Minibinder design against the bacterial protein SlyX homolog

Target sequence: MIAEDILTDLQIRLAFQEDAIATLDRQVHDQQRQIEVLEQRCRLLLDRISELLADPGDSGPEPPPPHY

Starting binder sequence: MSIEEIIRELEEFHRRSLPRLEKHFEVVDALDEVLDEVSEFLSERAEYLEYDDNGVDPEELKDLEDSVREVKARINENKKASERLKEEIEEMR

All structures and outcomes here are computed predictions, and none has been tested by experiment.

1. The first swap, D57K, reverses a charge in the loop between the binder's two helices, where Asp57 has no stable contact with the target. The variant underperforms in silico, so the starting sequence remains the working design. Lys57 finds no partner either, yet the binder shifts and loses contacts with target Gln32, Ile49 and Leu52. The local contacts do not explain why.

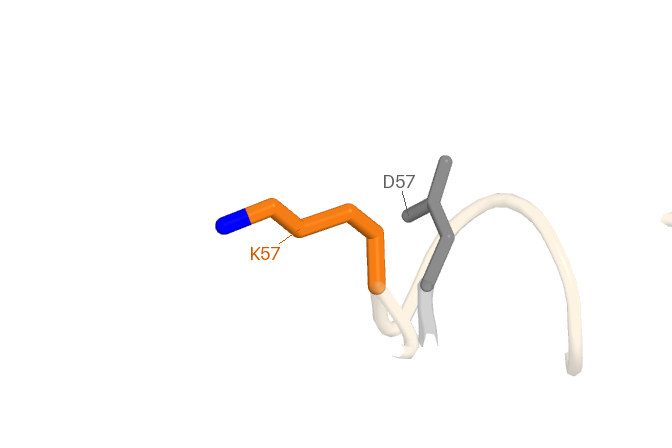
D57K with the old binder laid onto the new pose, the old side chain gray and the new one orange; target residues, blue in the close-ups, are too distant to appear here. Each close-up shows one of several predicted models, with close polar atoms joined by dashes; the discussion ignores those that don't recur across predictions.

2. F41W+V68L+I75W+I89Y enlarges side chains on both helices. Binder Phe41 rests against target Ile49 and Leu53, while binder Val68 grazes target Leu45, and binder Ile75 and Ile89 meet target Leu38 and Leu24, respectively. Predicted affinity decreases. The binder docks differently, with its Trp41 on target Cys42 and Leu46 and its Trp75 on target Val28 and Gln31. The added bulk may not fit the original arrangement.

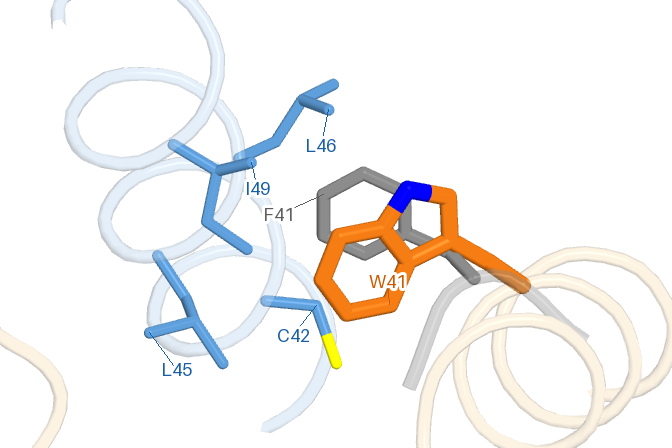
F41W with target Cys42, Leu45, Leu46 and Ile49, the old binder laid onto the new pose.

3. R20Y+H24Q+N78K alters the polar middle of the interface. Binder Arg20 forms a salt bridge with target Asp25 and a hydrogen bond with target Gln32. Binder His24 lies against target Gln31, Gln32 and Ile35, and binder Asn78 hydrogen-bonds to target Gln31 and Gln34. This is a far poorer predicted binder. It cannot be placed reliably on the target, plausibly because several polar pairings are disturbed together.

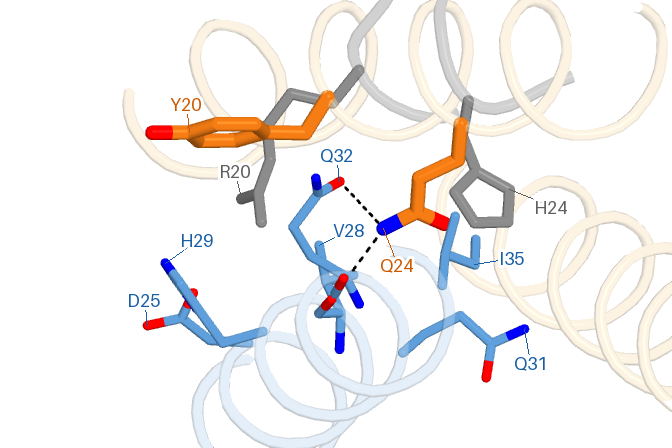
H24Q and R20Y near target Asp25, Gln31, Gln32 and Ile35.

4. In V27R+V56W+A81N+I89W, the outgoing binder residues Val27, Val56 and Ile89 contact target Ile35, Leu52 and Leu24, respectively, and binder Ala81 just reaches target Gln31. Predicted affinity is essentially unchanged, and the swaps are not kept. Binder Arg27 adds salt bridges to target Glu36 and Glu39, and both tryptophans retain the old partners. Contacts lost elsewhere, with target Gln32 and Leu38, may offset the gains.

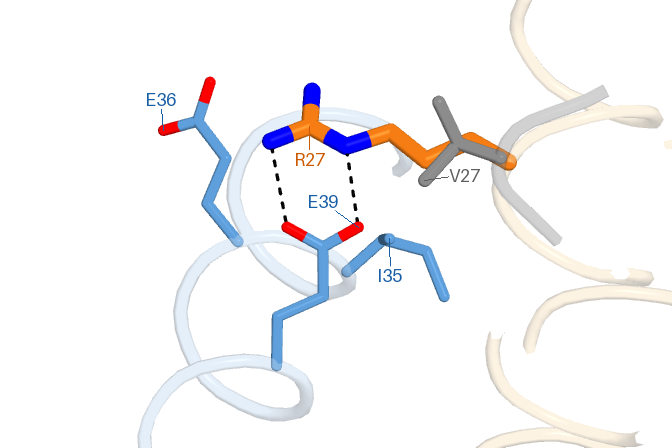
V27R beside target Ile35, Glu36 and Glu39.

5. L10Q+F13K+D63E+E88L makes two sites on the first helix polar: binder Leu10 and Phe13 share target Ile21, and the phenylalanine also covers target Leu24 and Asp25. On the second helix, Asp63 skims target Arg48 and Glu88 leans on target Leu24. The variant underperforms by a wide margin in silico. No dependable binding geometry emerges. Losing hydrophobic cover over target Ile21 could contribute, though no single swap can be blamed.

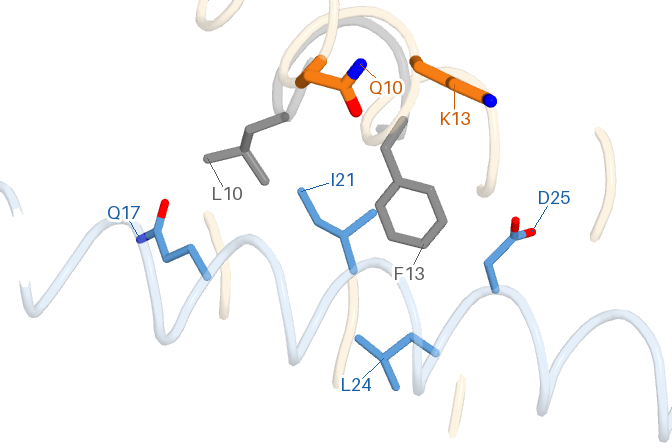
L10Q and F13K laid onto the earlier pose, with target Gln17, Ile21, Leu24 and Asp25.

6. L85R puts a charge on the second helix, where binder Leu85 sits against target Gln27 and Val28. The result is a poorer predicted binder. Its placement is uncertain, and a likely reason is that arginine cannot reproduce leucine's compact, nonpolar fit against the valine.

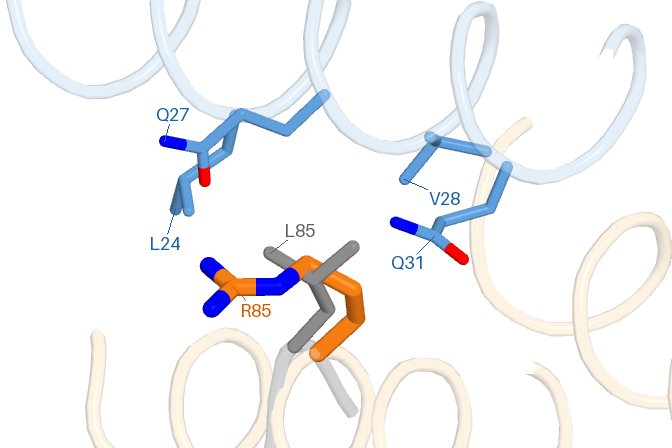
L85R laid onto the earlier pose, with target Leu24, Gln27, Val28 and Gln31.

7. L64F replaces a leucine early in the second helix that nestles against target Arg48 and Ile49. Predicted affinity decreases sharply. The complex is no longer well defined. Since phenylalanine is also hydrophobic, the trouble is probably the size or shape of its rigid ring.

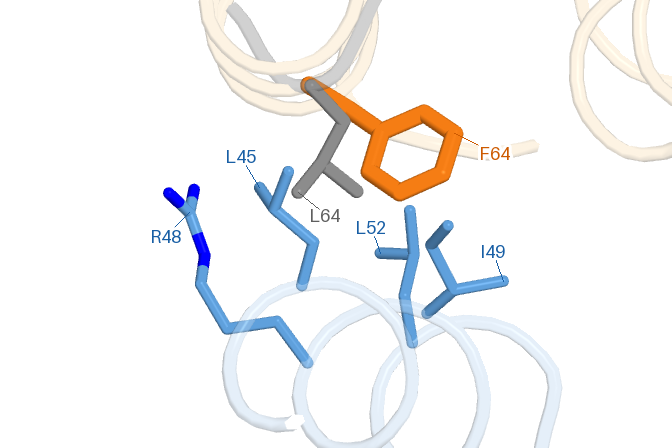
L64F laid onto the earlier pose, with target Leu45, Arg48, Ile49 and Leu52.

8. F41L exchanges the ring of binder Phe41, which spans target Ile49 and Leu53, for a smaller branched side chain. In silico, the variant underperforms the working design. It has no convincing docked position, which suggests that leucine lacks the reach or surface to cover this patch.

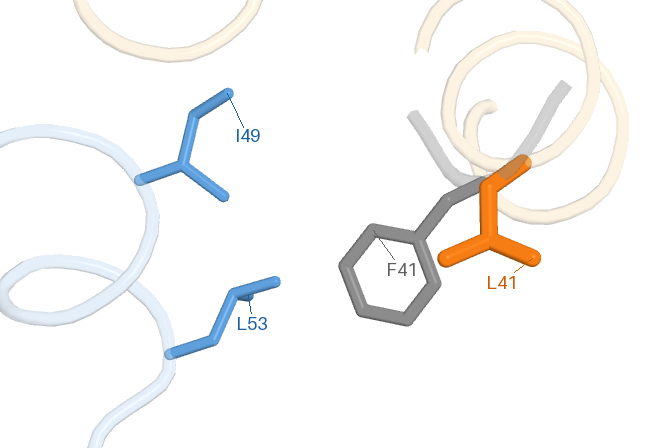
F41L laid onto the earlier pose, with target Ile49 and Leu53.

9. I3P+R20G+N78Q+M92V changes both ends of the binder chain, where Ile3 touches target Leu14 and Met92 covers target Ala20, Ile21 and Leu24. It also replaces Arg20 and Asn78, the polar partners of target Asp25, Gln31, Gln32 and Gln34. Predicted affinity decreases. Binder Pro3 keeps the old contact, but Gly20 has none, Val92 only brushes the target, and Gln78 lies on target Ile35 and Leu38 without the asparagine's hydrogen bonds. New hydrogen bonds from binder Ala81 and Ser82 to target Gln31 apparently do not compensate.

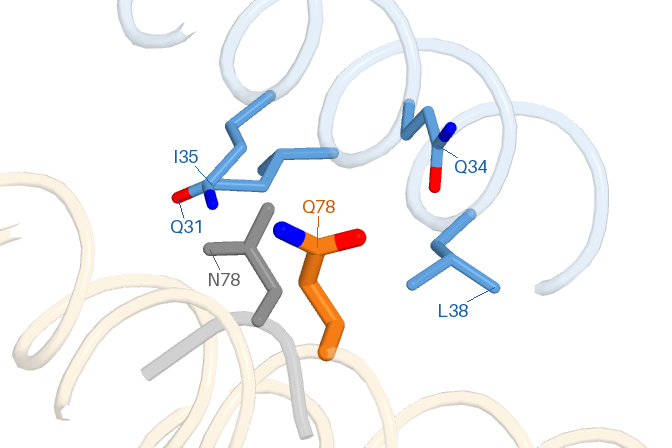
N78Q with target Gln31, Gln34, Ile35 and Leu38.

10. F13L+L21R+E60F involves binder Phe13, which covers target Ile21, Leu24 and Asp25, binder Leu21, which meets target Val28, and binder Glu60, at the edge of target Leu52. The variant is a much poorer predicted binder. No reliable complex is available to show why, but the result echoes L85R, which also puts an arginine beside target Val28.

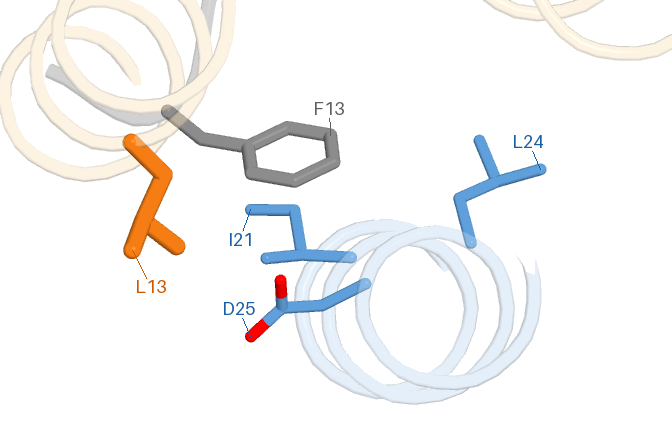
F13L laid onto the earlier pose, with target Ile21, Leu24 and Asp25.

11. S67E places a longer, acidic side chain on the second helix, where binder Ser67 touches target Leu45. Predicted affinity increases, and the variant becomes the working design. Glu67 touches the same leucine, so the contacts alone do not explain the gain. Its negative charge may suit the nearby target Arg41 and Arg48.

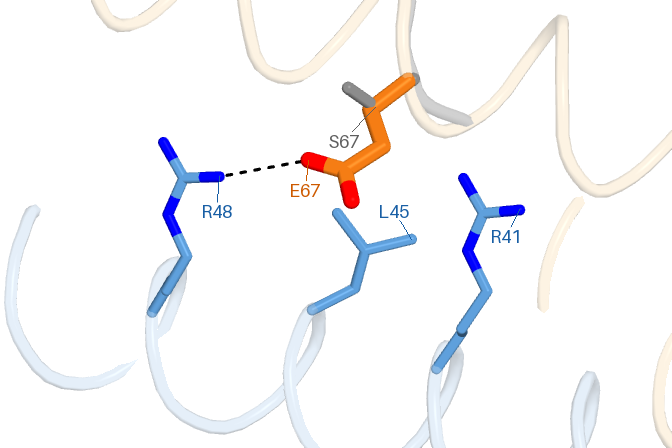
S67E with target Arg41, Leu45 and Arg48, the old binder laid onto the new pose.

12. L10I changes the branching of binder Leu10, which lies against target Ile21. The variant performs on a par with the working design in silico and is not carried forward. Ile10 contacts target Gln17 as well as Ile21, while a little packing is gained and lost elsewhere. Either aliphatic shape seems acceptable here.

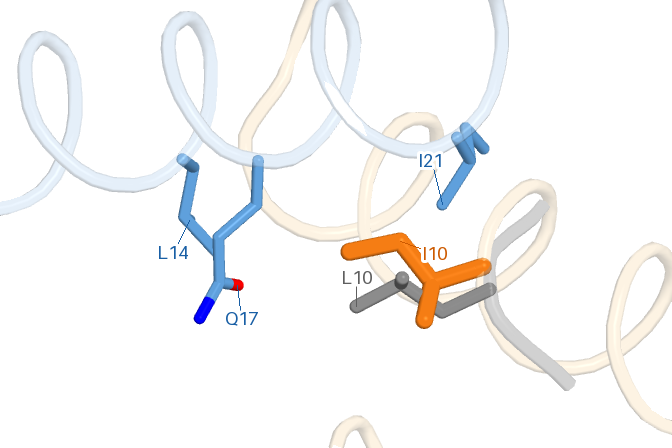
L10I among target Leu14, Gln17 and Ile21.

13. S17I+R45E+V71I replaces binder Ser17, which has no lasting contact, Arg45, which grazes target Leu53, and Val71, which rests on target Arg41. This variant outperforms the working design in silico, and all three swaps are kept. Binder Ile17 now reaches target Val28, binder Ile71 spreads over target Leu38, Arg41 and Cys42, and binder Glu45 makes no stable contact. The isoleucines plausibly fill spare room at the interface, although neither is tested alone.

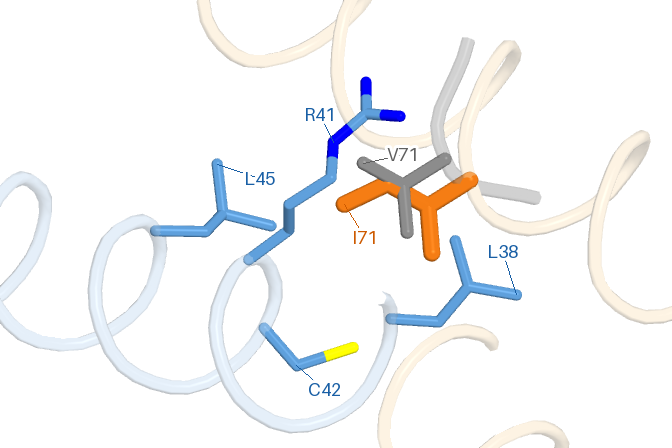
V71I with target Leu38, Arg41, Cys42 and Leu45.

14. I6R+I7Q+F13K+V27K trades hydrophobic residues for polar ones along the first helix. Binder Ile6 touches target Leu14, Ile7 has no regular partner, Phe13 covers target Ile21, Leu24 and Asp25, and Val27 now lies against target Glu39. The variant is a better predicted binder and takes over as the working design. Binder Arg6 still touches target Leu14 and adds a salt bridge to target Glu18, while binder Lys27 pairs with target Glu39. A like-charge approach between binder Glu9 and target Glu18 disappears, as does a salt bridge from binder Arg16 to target Asp25. Better overall charge matching is the likely benefit. Binder Lys13 stays on target Ile21, so F13K, also present in variant 5, is tolerated in this setting.

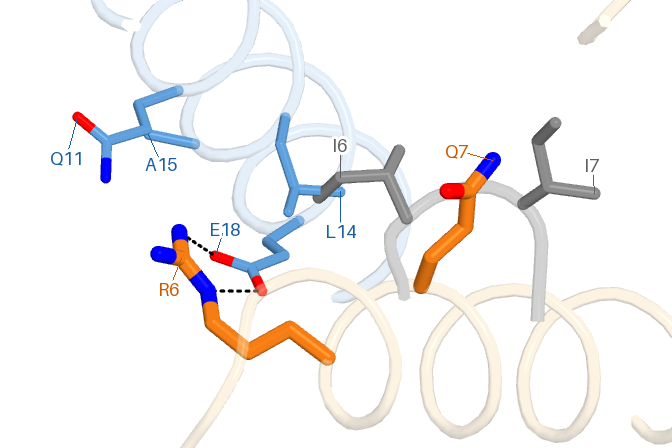
I6R and I7Q with target Gln11, Leu14, Ala15 and Glu18, the old binder laid onto the new pose.

15. H14F+R20T+V38H+L64Q replaces binder His14, which touches target Ile21, and Arg20, which pairs with target Asp25. Further along, binder Val38 skims target Leu45, Leu46 and Ile49, and binder Leu64 sits among target Leu45, Arg48 and Ile49. Predicted affinity decreases greatly. The binder adopts another position, with its His38 and Gln64 near target Leu38 and Cys42, and its Phe14 and Thr20 making only faint contact. Losing both a hydrophobic anchor and a salt bridge may let the helices slip out of register.

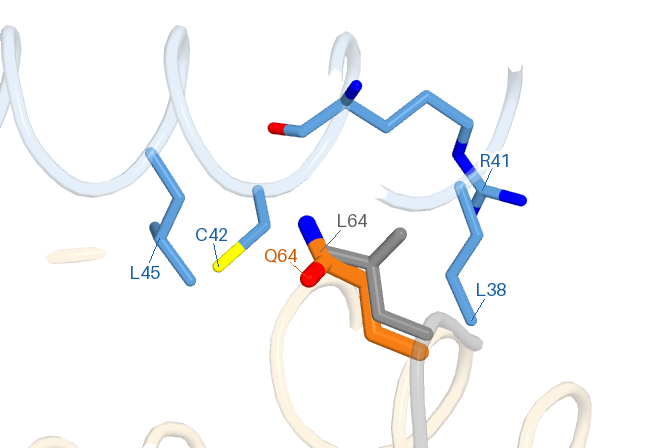
L64Q with target Leu38, Arg41, Cys42 and Leu45, the old binder laid onto the new pose.

16. R6M+L35Y+N54E+N78G changes binder Arg6, the partner of target Leu14 and Glu18, and binder Leu35, which rests on target Cys42. It also replaces Asn54, a loop residue without stable contacts, and Asn78, which hydrogen-bonds to target Gln31 and Gln34. The variant heavily underperforms in silico. Its docking is unresolved, and lost polar bonds, crowding by tyrosine and a helix weakened by glycine are all possible causes.

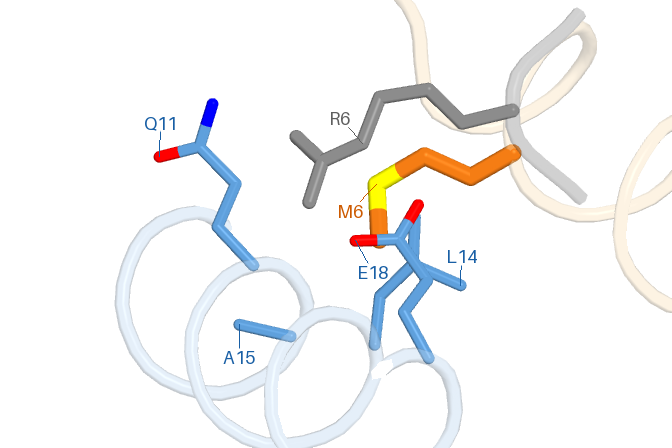
R6M laid onto the earlier pose, with target Gln11, Leu14, Ala15 and Glu18.

17. I17K+R20I+E45Q+L64G moves a positive charge along the first helix, where Ile17 now touches target Asp25 and Arg20 forms a salt bridge with it. Binder Glu45 just reaches target Leu53, and binder Leu64 contacts target Leu45, Arg48 and Ile49. The outcome is a poorer predicted binder, and the working design stands. Binder Lys17 takes over the salt bridge and Ile20 meets target Val28, but Gly64 hardly reaches the target, and salt bridges to target Glu39 and Arg41 are lost. The missing leucine side chain is a plausible cause, though it is not isolated here.

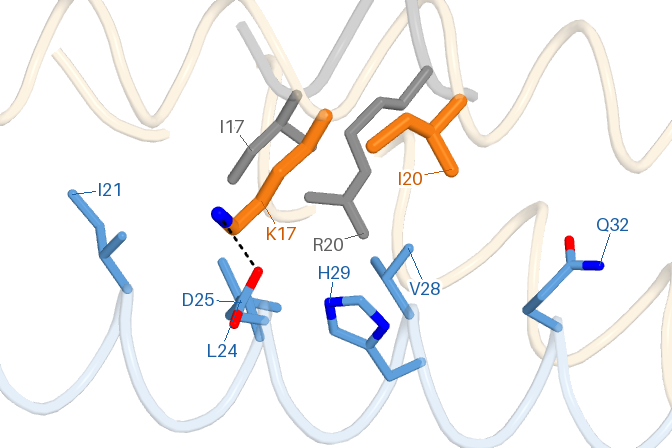
I17K and R20I near target Ile21, Asp25, Val28 and Gln32.

The best design overall carries I6R+I7Q+F13K+S17I+V27K+R45E+S67E+V71I and is a far better predicted binder than the starting sequence, with a confidently modelled interface.

Final binder sequence: MSIEERQRELEEKHRRILPRLEKHFEKVDALDEVLDEVSEFLSEEAEYLEYDDNGVDPEELKDLEDEVREIKARINENKKASERLKEEIEEMR

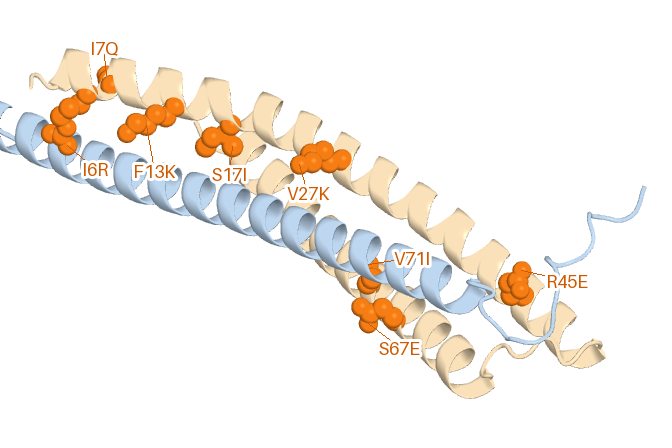
The final complex, with the target pale blue, the binder pale orange and the side chains that differ from the start as orange spheres.

Against this target, the predictions favor two helices that follow its long hydrophobic stripe with closely fitted side chains. Single swaps give the clearest evidence: binder position 41 prefers phenylalanine to leucine over target Ile49 and Leu53, position 64 prefers leucine to phenylalanine beside target Arg48 and Ile49, and position 85 prefers leucine to arginine at target Val28. Binder position 10 accepts leucine or isoleucine, and isoleucines at 17 and 71 belong to a favorable combination.

The predictions also favor complementary charges along that stripe. In the final model, binder Arg6, Arg20 and Lys27 pair with target Glu18, Asp25 and Glu39, respectively. Binder Glu67 and Glu70 pair with target Arg41, and binder Glu60 with target Arg48. Of these, only Glu67 is supported by a swap made alone. In the middle, binder His24 and Asn78 meet the target's glutamines, with the asparagine supplying hydrogen bonds. Every variant that replaces binder Arg20 or Asn78 underperforms in silico, although always alongside other swaps.

The predictions disfavor adding bulk at several already packed sites on the helices when it displaces the binder, placing arginine where binder Leu21 or Leu85 meets target Val28, and cutting helical contact residues down to glycine. An extra salt bridge does not guarantee higher predicted affinity, and even a loop swap away from the interface can lower it.